Side-chain swaps in a nanobody against a putative cobalamin binding protein

The target was a putative cobalamin binding protein from Methanolobus: MNENDSTKRELINKAKNSVINFNDAEATNVAMETIRSGIDPVDIIEEGFIEGMKTIGDGFESGKMSLMDILTASKTMNKGISLLKPAAISAHEDSCFFGNLMLSL

The starting nanobody, numbered sequentially along its chain, was: QVQLVESGGGLVQAGGSLRLSCAASGFTSSITKYAWFRRAPGKEREFVAAIYRWNGATFYTDSVKGRFTISRDHAKNTVSLQMNSLRPEDTAVYYCATVPRGKNGFYWGQGTRVTVSA

The two are predicted to dock like this:
């Protein structure tokens, strides 16, 4: 496993956990760490932030999480994603599908 | 072969200015991101600034905001760092770094030395 793969895995875990723990500051920090890295911001969004949101959603379906938890986690996720959006769109400029997904988030 | 060549480093008095340049060649895919990093003696390499190709979005570390400006020359595949109001703590070897489309990880230049005297 090379240094970039280790860095990517660490950023993914931080992004996922920031949403699960409703940690706005960590969501912002991991977004900035992603920008400072050579890692594709889409990977951090999809495998990190969005996976964290899916975990919260599963908890809601099972009765372990409330609607307020969904809204709080969504707010945390959006803080991280909004910082990464310009970088993610620029990294994938020739993909209309990806650009539309980023705009809907 | 893939190559990044930095230039413009040198010795300058505190409060002065320098302009660094980086020419990128040999890349088979377009470059999506240019960045500058620096390494001061005895320290780890640290992020300074980045610019993204498509939208021109720029990002800076807090200690250089308002003093440094990253820009790129679209036609020449080069990136520049204008460094104003230089301070002794800006003394470092400055590295150009790029991310080609579809890759994770930076390709690094050799570095150019900047020394800021009190």
């Amino acid at each position: 496993m090379n240094e970039n793969d280790s860095t990517k895995r660490e950023l993914i875990n931080k992004a996922k956990n920031s949403v699960i723990n409703f940690n706005d500051a960590e969501a912002t920090n991991v977004a900035m760490e992603t920008i400072r890295s050579g890692i594709d911001p889409v990977d951090i969004i999809e495998e990190g932030f969005i996976e964290g949101m899916k975990t919260i959603g599963d908890g809601f379906e099972s009765g372990k999480m409330s609607l307020m938890d969904i809204l709080t986690a969504s707010k945390t996720m959006n803080k991280g994603i909004s910082l990464l959006k310009p970088a993610a769109i620029s990294a994938h400029e020739d993909s209309c599908f990806f650009g539309n997904l980023m705009l809907s988030l | 072969q893939v190559q990044l060549v930095e230039s413009g480093g040198g010795l300058v008095q505190a409060g002065g200015s320098l302009r660094l340049s980086c020419a990128a060649s040999g890349f088979t895919s377009s470059i999506t991101k240019y960045a500058w990093f620096r390494r001061a003696p005895g320290k780890e390499r640290e992020f300074v600034a980045a610019i993204y190709r498509w939208n021109g979005a720029t990002f800076y570390t807090d200690s250089v905001k308002g003093r440094f400006t990253i820009s790129r020359d679209h036609a020449k595949n080069t990136v520049s760092l204008q460094m104003n109001s230089l301070r002794p703590e800006d003394t470092a070897v400055y590295y150009c770094a790029t991310v080609p489309r579809g890759k994770n990880g930076f390709y690094w230049g050799q570095g150019t030395r900047v020394t800021v005297s009190a």

All structures and binding outcomes here were predicted by computer, and none was measured in an assay.

The first design, N104H in CDR3, was expected to hurt binding, so the starting nanobody remained the incumbent, the best design so far. The asparagine had rested against target I39 and hydrogen-bonded to target N4, D40 and D43. Histidine yielded no reliable model of the complex, perhaps because its ring could not reproduce the small amide's bonding geometry.

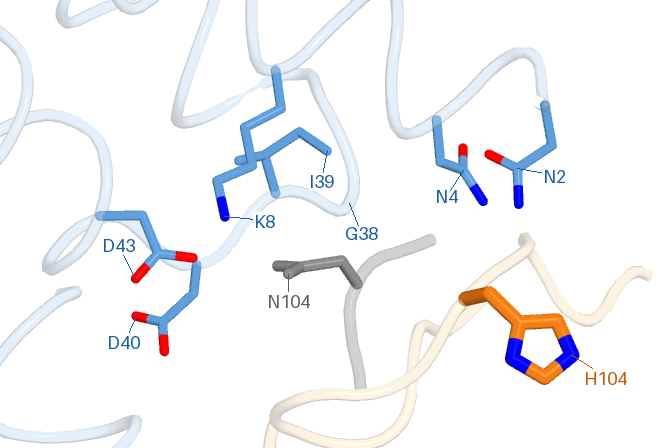
N104H, overlaid on the earlier pose, with the old side chain gray, the new orange, and target residues including N4, D40 and D43 blue. Only one of the repeated predictions is pictured each time, with dashes for its possible hydrogen bonds; only those that persist from model to model count as bonds in the text.

N55T, in CDR2, was expected to help and became the incumbent. Threonine kept the hydrogen bond to the backbone of target P86 and added packing against P86, I89 and S90. Its methyl group probably supplied a snug contact while its hydroxyl preserved the polar one.

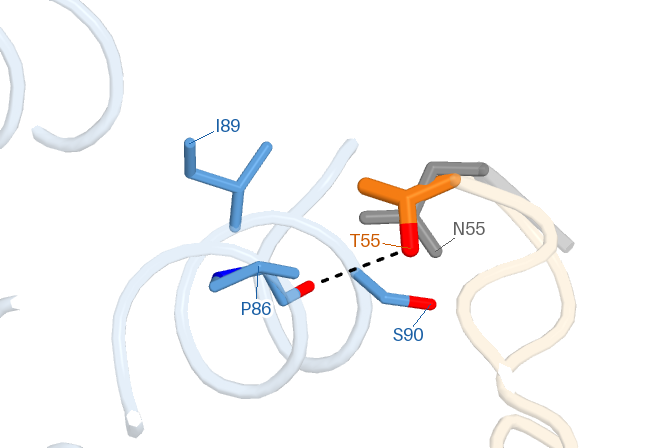
N55T beside target P86, I89 and S90.

The CDR1 swap K33E was expected to hurt badly and was dropped. Lysine had donated hydrogen bonds to the target backbone at I35 and S37, whereas the glutamate design could not be placed with confidence. A carboxylate cannot donate such bonds and would likely repel backbone carbonyl oxygens.

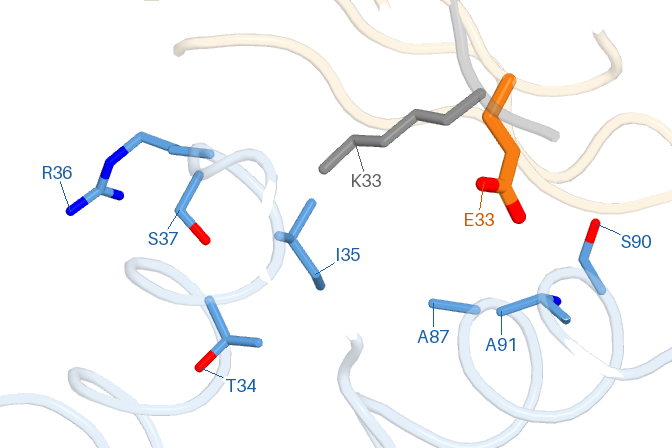
K33E, overlaid on the earlier pose, near target I35 and S37.

G105V, in CDR3, was expected to hurt severely. Glycine had formed a backbone-to-backbone hydrogen bond with target G38, and valine left the binding arrangement uncertain. Such a close approach may leave little room for a side chain.

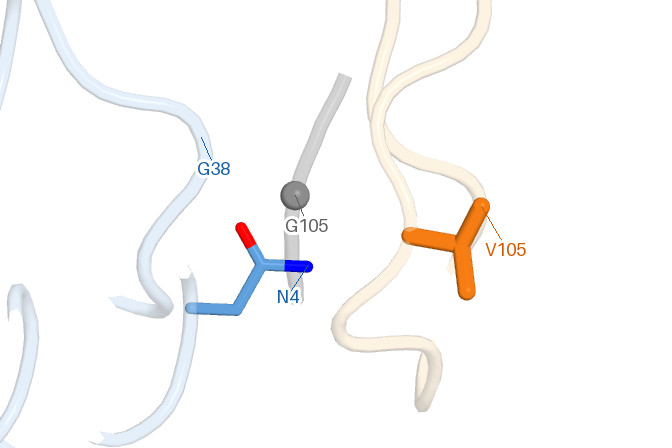
G105V, overlaid on the earlier pose, near target N4 and G38.

Together, the CDR3 swaps N104P/F106L were expected to hurt greatly. They replaced the amide that bonded to target D40 and the ring that lay against target S37 and G38. No dependable complex emerged, and neither swap could be blamed individually.

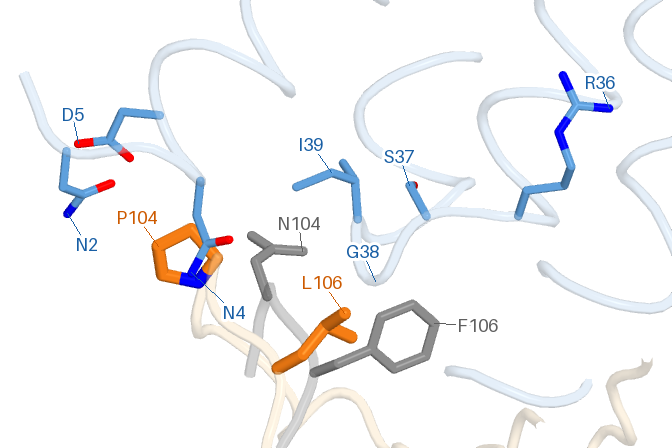
N104P/F106L, overlaid on the earlier pose, near target N4, S37 and G38.

Back in CDR1, K33Q was expected to help greatly and was carried forward. Glutamine kept the bond to the target I35 backbone and lost the one to S37, while binder Y52 gained contact with I35. Given the glutamate result, this site seemed to prefer a neutral hydrogen-bond donor to either charge.

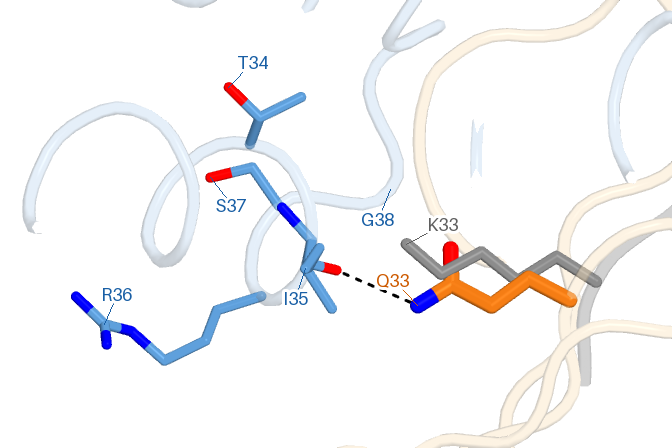
K33Q beside target I35, R36 and S37.

Q33W/R101H, spanning CDR1 and CDR3, was expected to hurt badly. The incumbent's glutamine had bonded to target I35, and its arginine had formed a salt bridge with target D94. The new design had no trustworthy placement. Tryptophan may have been too bulky, but its effect was not isolated.

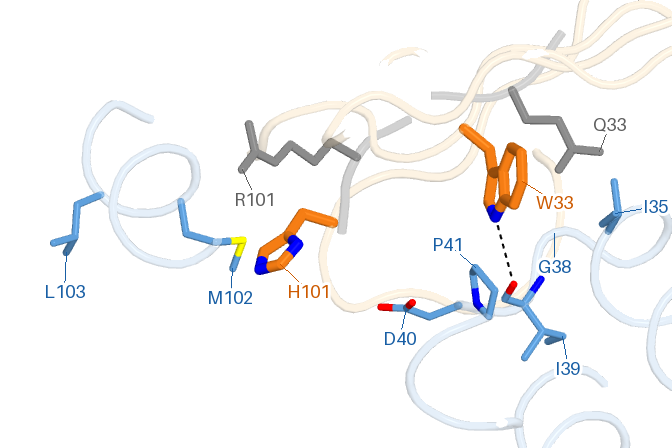
Q33W/R101H with target residues including I35, G38 and D40.

T32R/W54G, in CDR1 and CDR2, was expected to help, and both swaps joined the incumbent. Threonine had touched target A91; arginine kept that contact, bonded to the target G38 backbone and paired its positive charge with target D40. Glycine gave up most of tryptophan's contact with target S90 and E93. Nearby, binder Y52 traded target I35 for P41 and A91, binder F47 picked up I35, and binder T55 lost target P86. The salt bridge was a plausible benefit, but neither swap could take sole credit.

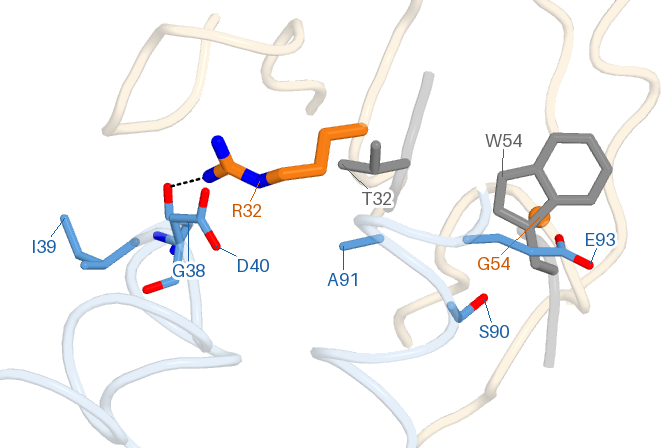
T32R/W54G beside target G38, D40, S90 and E93.

On its own, F106L in CDR3 was expected to hurt severely. Leucine held no stable contact with the target, and the nanobody shifted position. The flat phenylalanine ring probably covered target S37 and G38 in a way that a branched side chain could not.

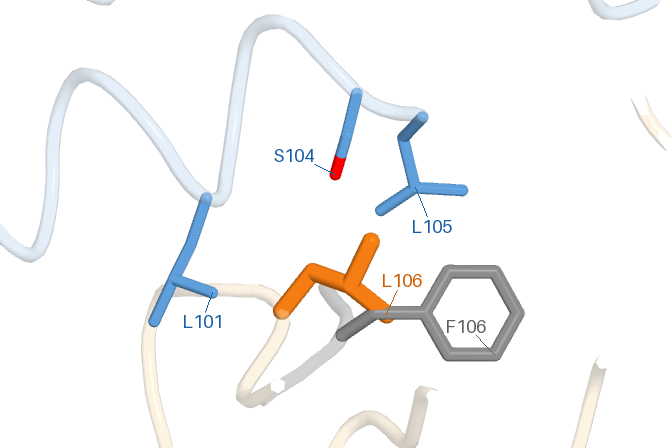
F106L, with the old binder overlaid on the new pose, near target L101, S104 and L105.

R101N, also in CDR3, was expected to make little difference and was not kept. The salt bridge to target D94 disappeared, and asparagine only grazed target A91. That charge pair apparently contributed little, as often happens when water competes for both partners.

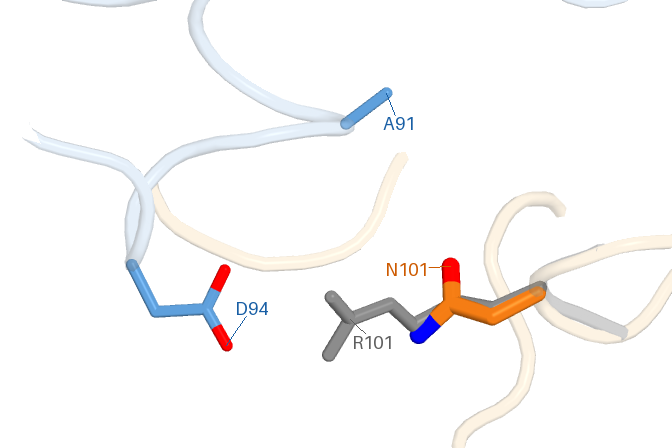
R101N with target A91 and D94.

Across CDR1 and CDR2, R32Y/R53T was expected to leave binding about unchanged, so the incumbent stayed. Tyrosine lost the links to target G38 and D40 but lay against S90 and A91. Threonine surrendered arginine's hydrogen bonds to those last two residues. New bonds from binder G54 to target S90 and from binder T55 to target P86 may have compensated.

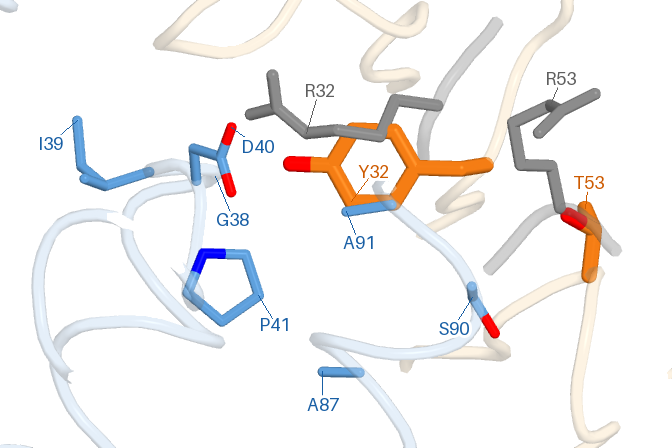
R32Y/R53T beside target D40, S90 and A91.

Q33S/N104T, in CDR1 and CDR3, was expected to hurt greatly. Serine lost the bond to target I35, probably for lack of reach. Threonine kept the backbone bond to target N4 but leaned on N4 and K8 in place of I39 and D40. Either loss could have mattered.

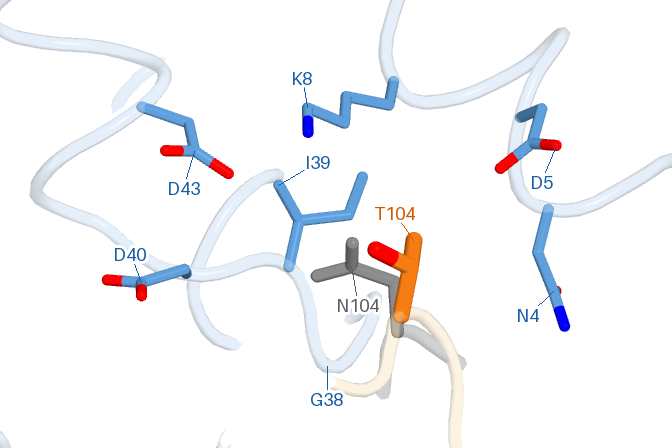
N104T beside target N4, K8, I39 and D40.

The CDR2 and CDR3 pair F59E/G105H was expected to hurt badly. Phenylalanine had covered target I35 and A87, whereas glutamate put a charge against the nonpolar M32 and I35. Histidine exchanged glycine's backbone bond to target G38 for contacts with target N4. Both changes looked costly, though their effects could not be separated.

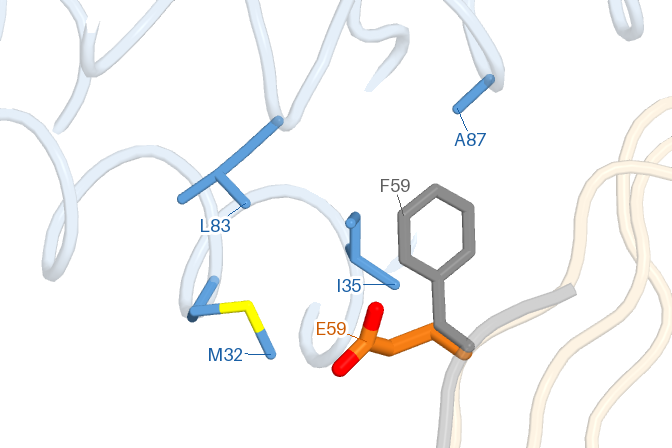
F59E beside target M32, I35 and A87.

R32Y/N104L, in CDR1 and CDR3, was expected to hurt severely. Tyrosine retained only target A91, while leucine touched target N4, D5 and I39 but lost the bond to D40. Because R32Y had been tolerated in another pairing, suspicion fell on leucine.

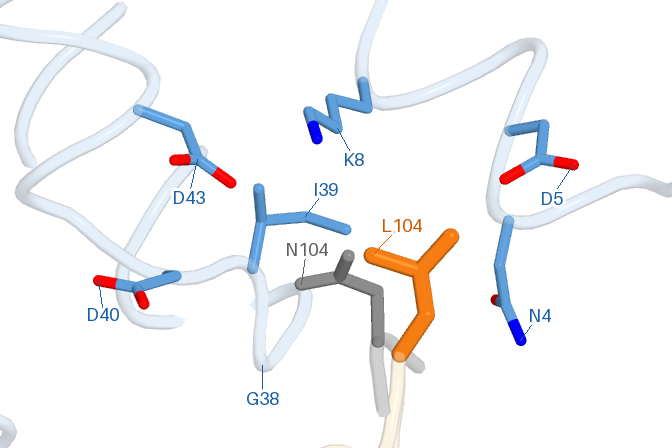
N104L beside target N4, D5, I39 and D40.

In CDR2, Y52T was expected to hurt. Tyrosine had spanned target P41, A87, S90 and A91, but threonine reached only A87. The smaller side chain probably left this largely nonpolar patch underfilled.

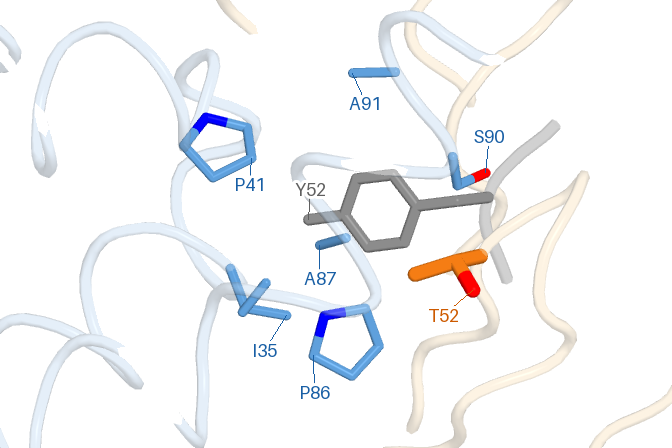
Y52T beside target P41, A87, S90 and A91.

Tried alone, N104L was expected to hurt greatly, so this CDR3 swap could account for the earlier result with R32Y. Leucine kept only the backbone bond to target N4, and neighbouring binder G105 lost its bond to target G38. Asparagine's amide may have held the loop in place by bonding to the target D40 backbone.

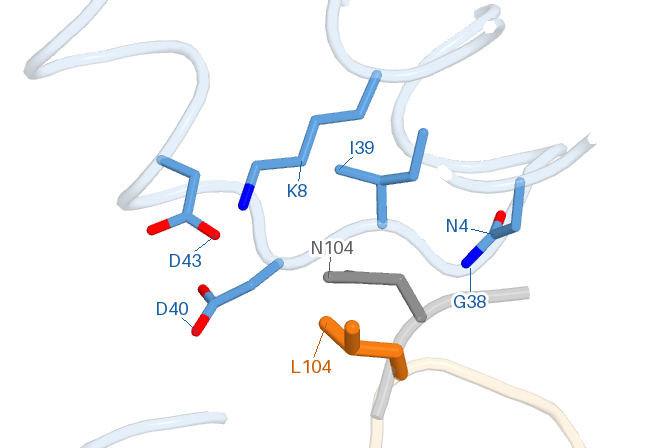
N104L with target N4, G38, I39 and D40.

Y52I, in CDR2, was expected to hurt. Like threonine, isoleucine kept only target A87 of the tyrosine's contacts, and binder R53 lost its hold on target A91. Hydrophobicity alone seemed no substitute for the ring's breadth and reach.

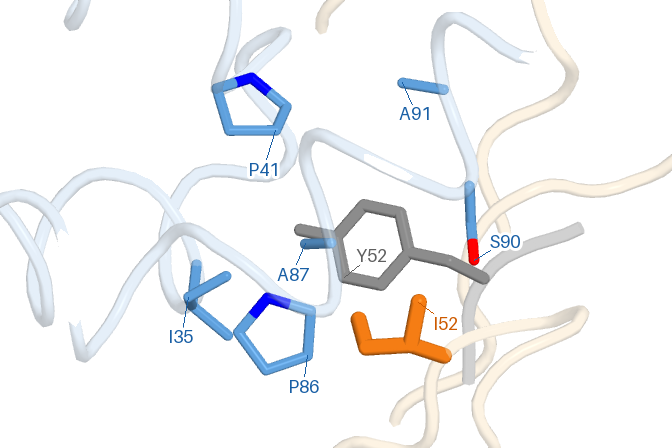
Y52I beside target P41, A87 and A91.

The CDR1 and CDR2 combination R32N/R53Y was expected to hurt. Asparagine touched target A91 without reaching G38 or D40, and tyrosine merely brushed target S90 and E93, where arginine had bonded to S90 and A91. The contacts did not clearly explain why this fared worse than R32Y/R53T.

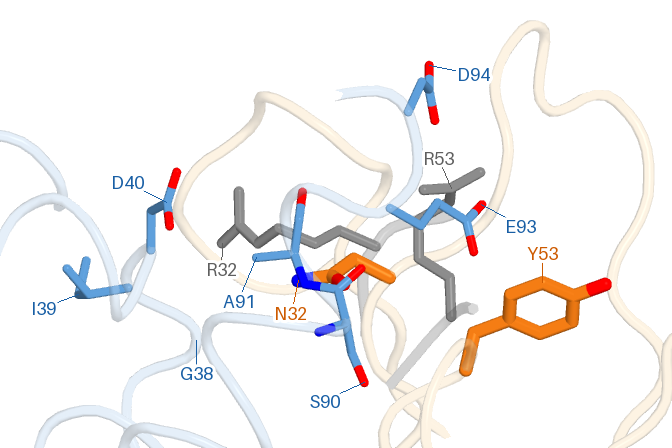
R32N/R53Y beside target D40, S90, A91 and E93.

R32H/G56Q, in the same two loops, was expected to hurt. Histidine kept target A91 but lost G38 and D40. Glutamine made no lasting contact, whereas glycine's backbone had bonded to target S90. The cost could have come from either swap.

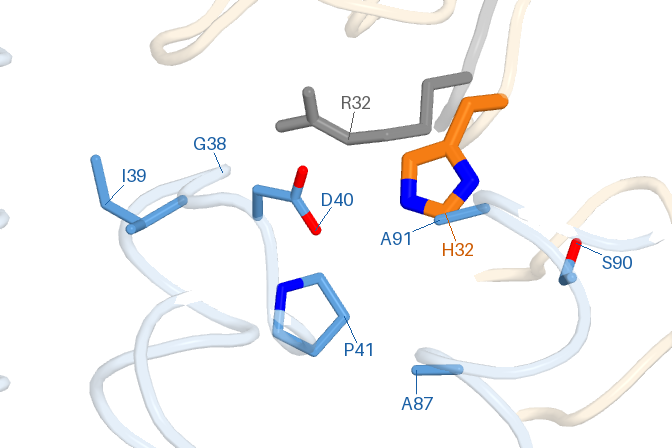
R32H beside target G38, D40 and A91.

The best design overall carried T32R/K33Q/W54G/N55T and was predicted to bind far better than the start, with a confidently modelled interface. Its sequence was: QVQLVESGGGLVQAGGSLRLSCAASGFTSSIRQYAWFRRAPGKEREFVAAIYRGTGATFYTDSVKGRFTISRDHAKNTVSLQMNSLRPEDTAVYYCATVPRGKNGFYWGQGTRVTVSA

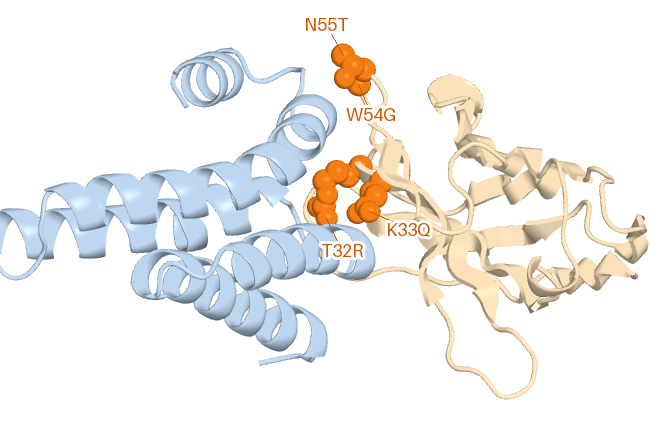
The final complex, with the target pale blue, the binder pale orange and the side chains that differ from the start as orange spheres.

The predictions favored a binder that hydrogen-bonded to the target's backbone from I35 to D40. On the binder, that meant a neutral donor with enough reach at Q33, a small amide at N104, glycine at 105 and an aromatic ring at F106. Along target P86 to A91, they favored a broad ring at binder Y52 and a small side chain able to both bond and pack at T55.

Binder R32 and G54 were favored as a pair, although the salt bridge to target D40 was dispensable in one design, and binder R101 tolerated losing its own. Support for keeping binder F59 nonpolar and G56 small came only from paired swaps. The binder changes to avoid were a negative charge at 33, added bulk at 105, replacement of the amide at 104, and branched side chains in place of the rings at 52 and 106.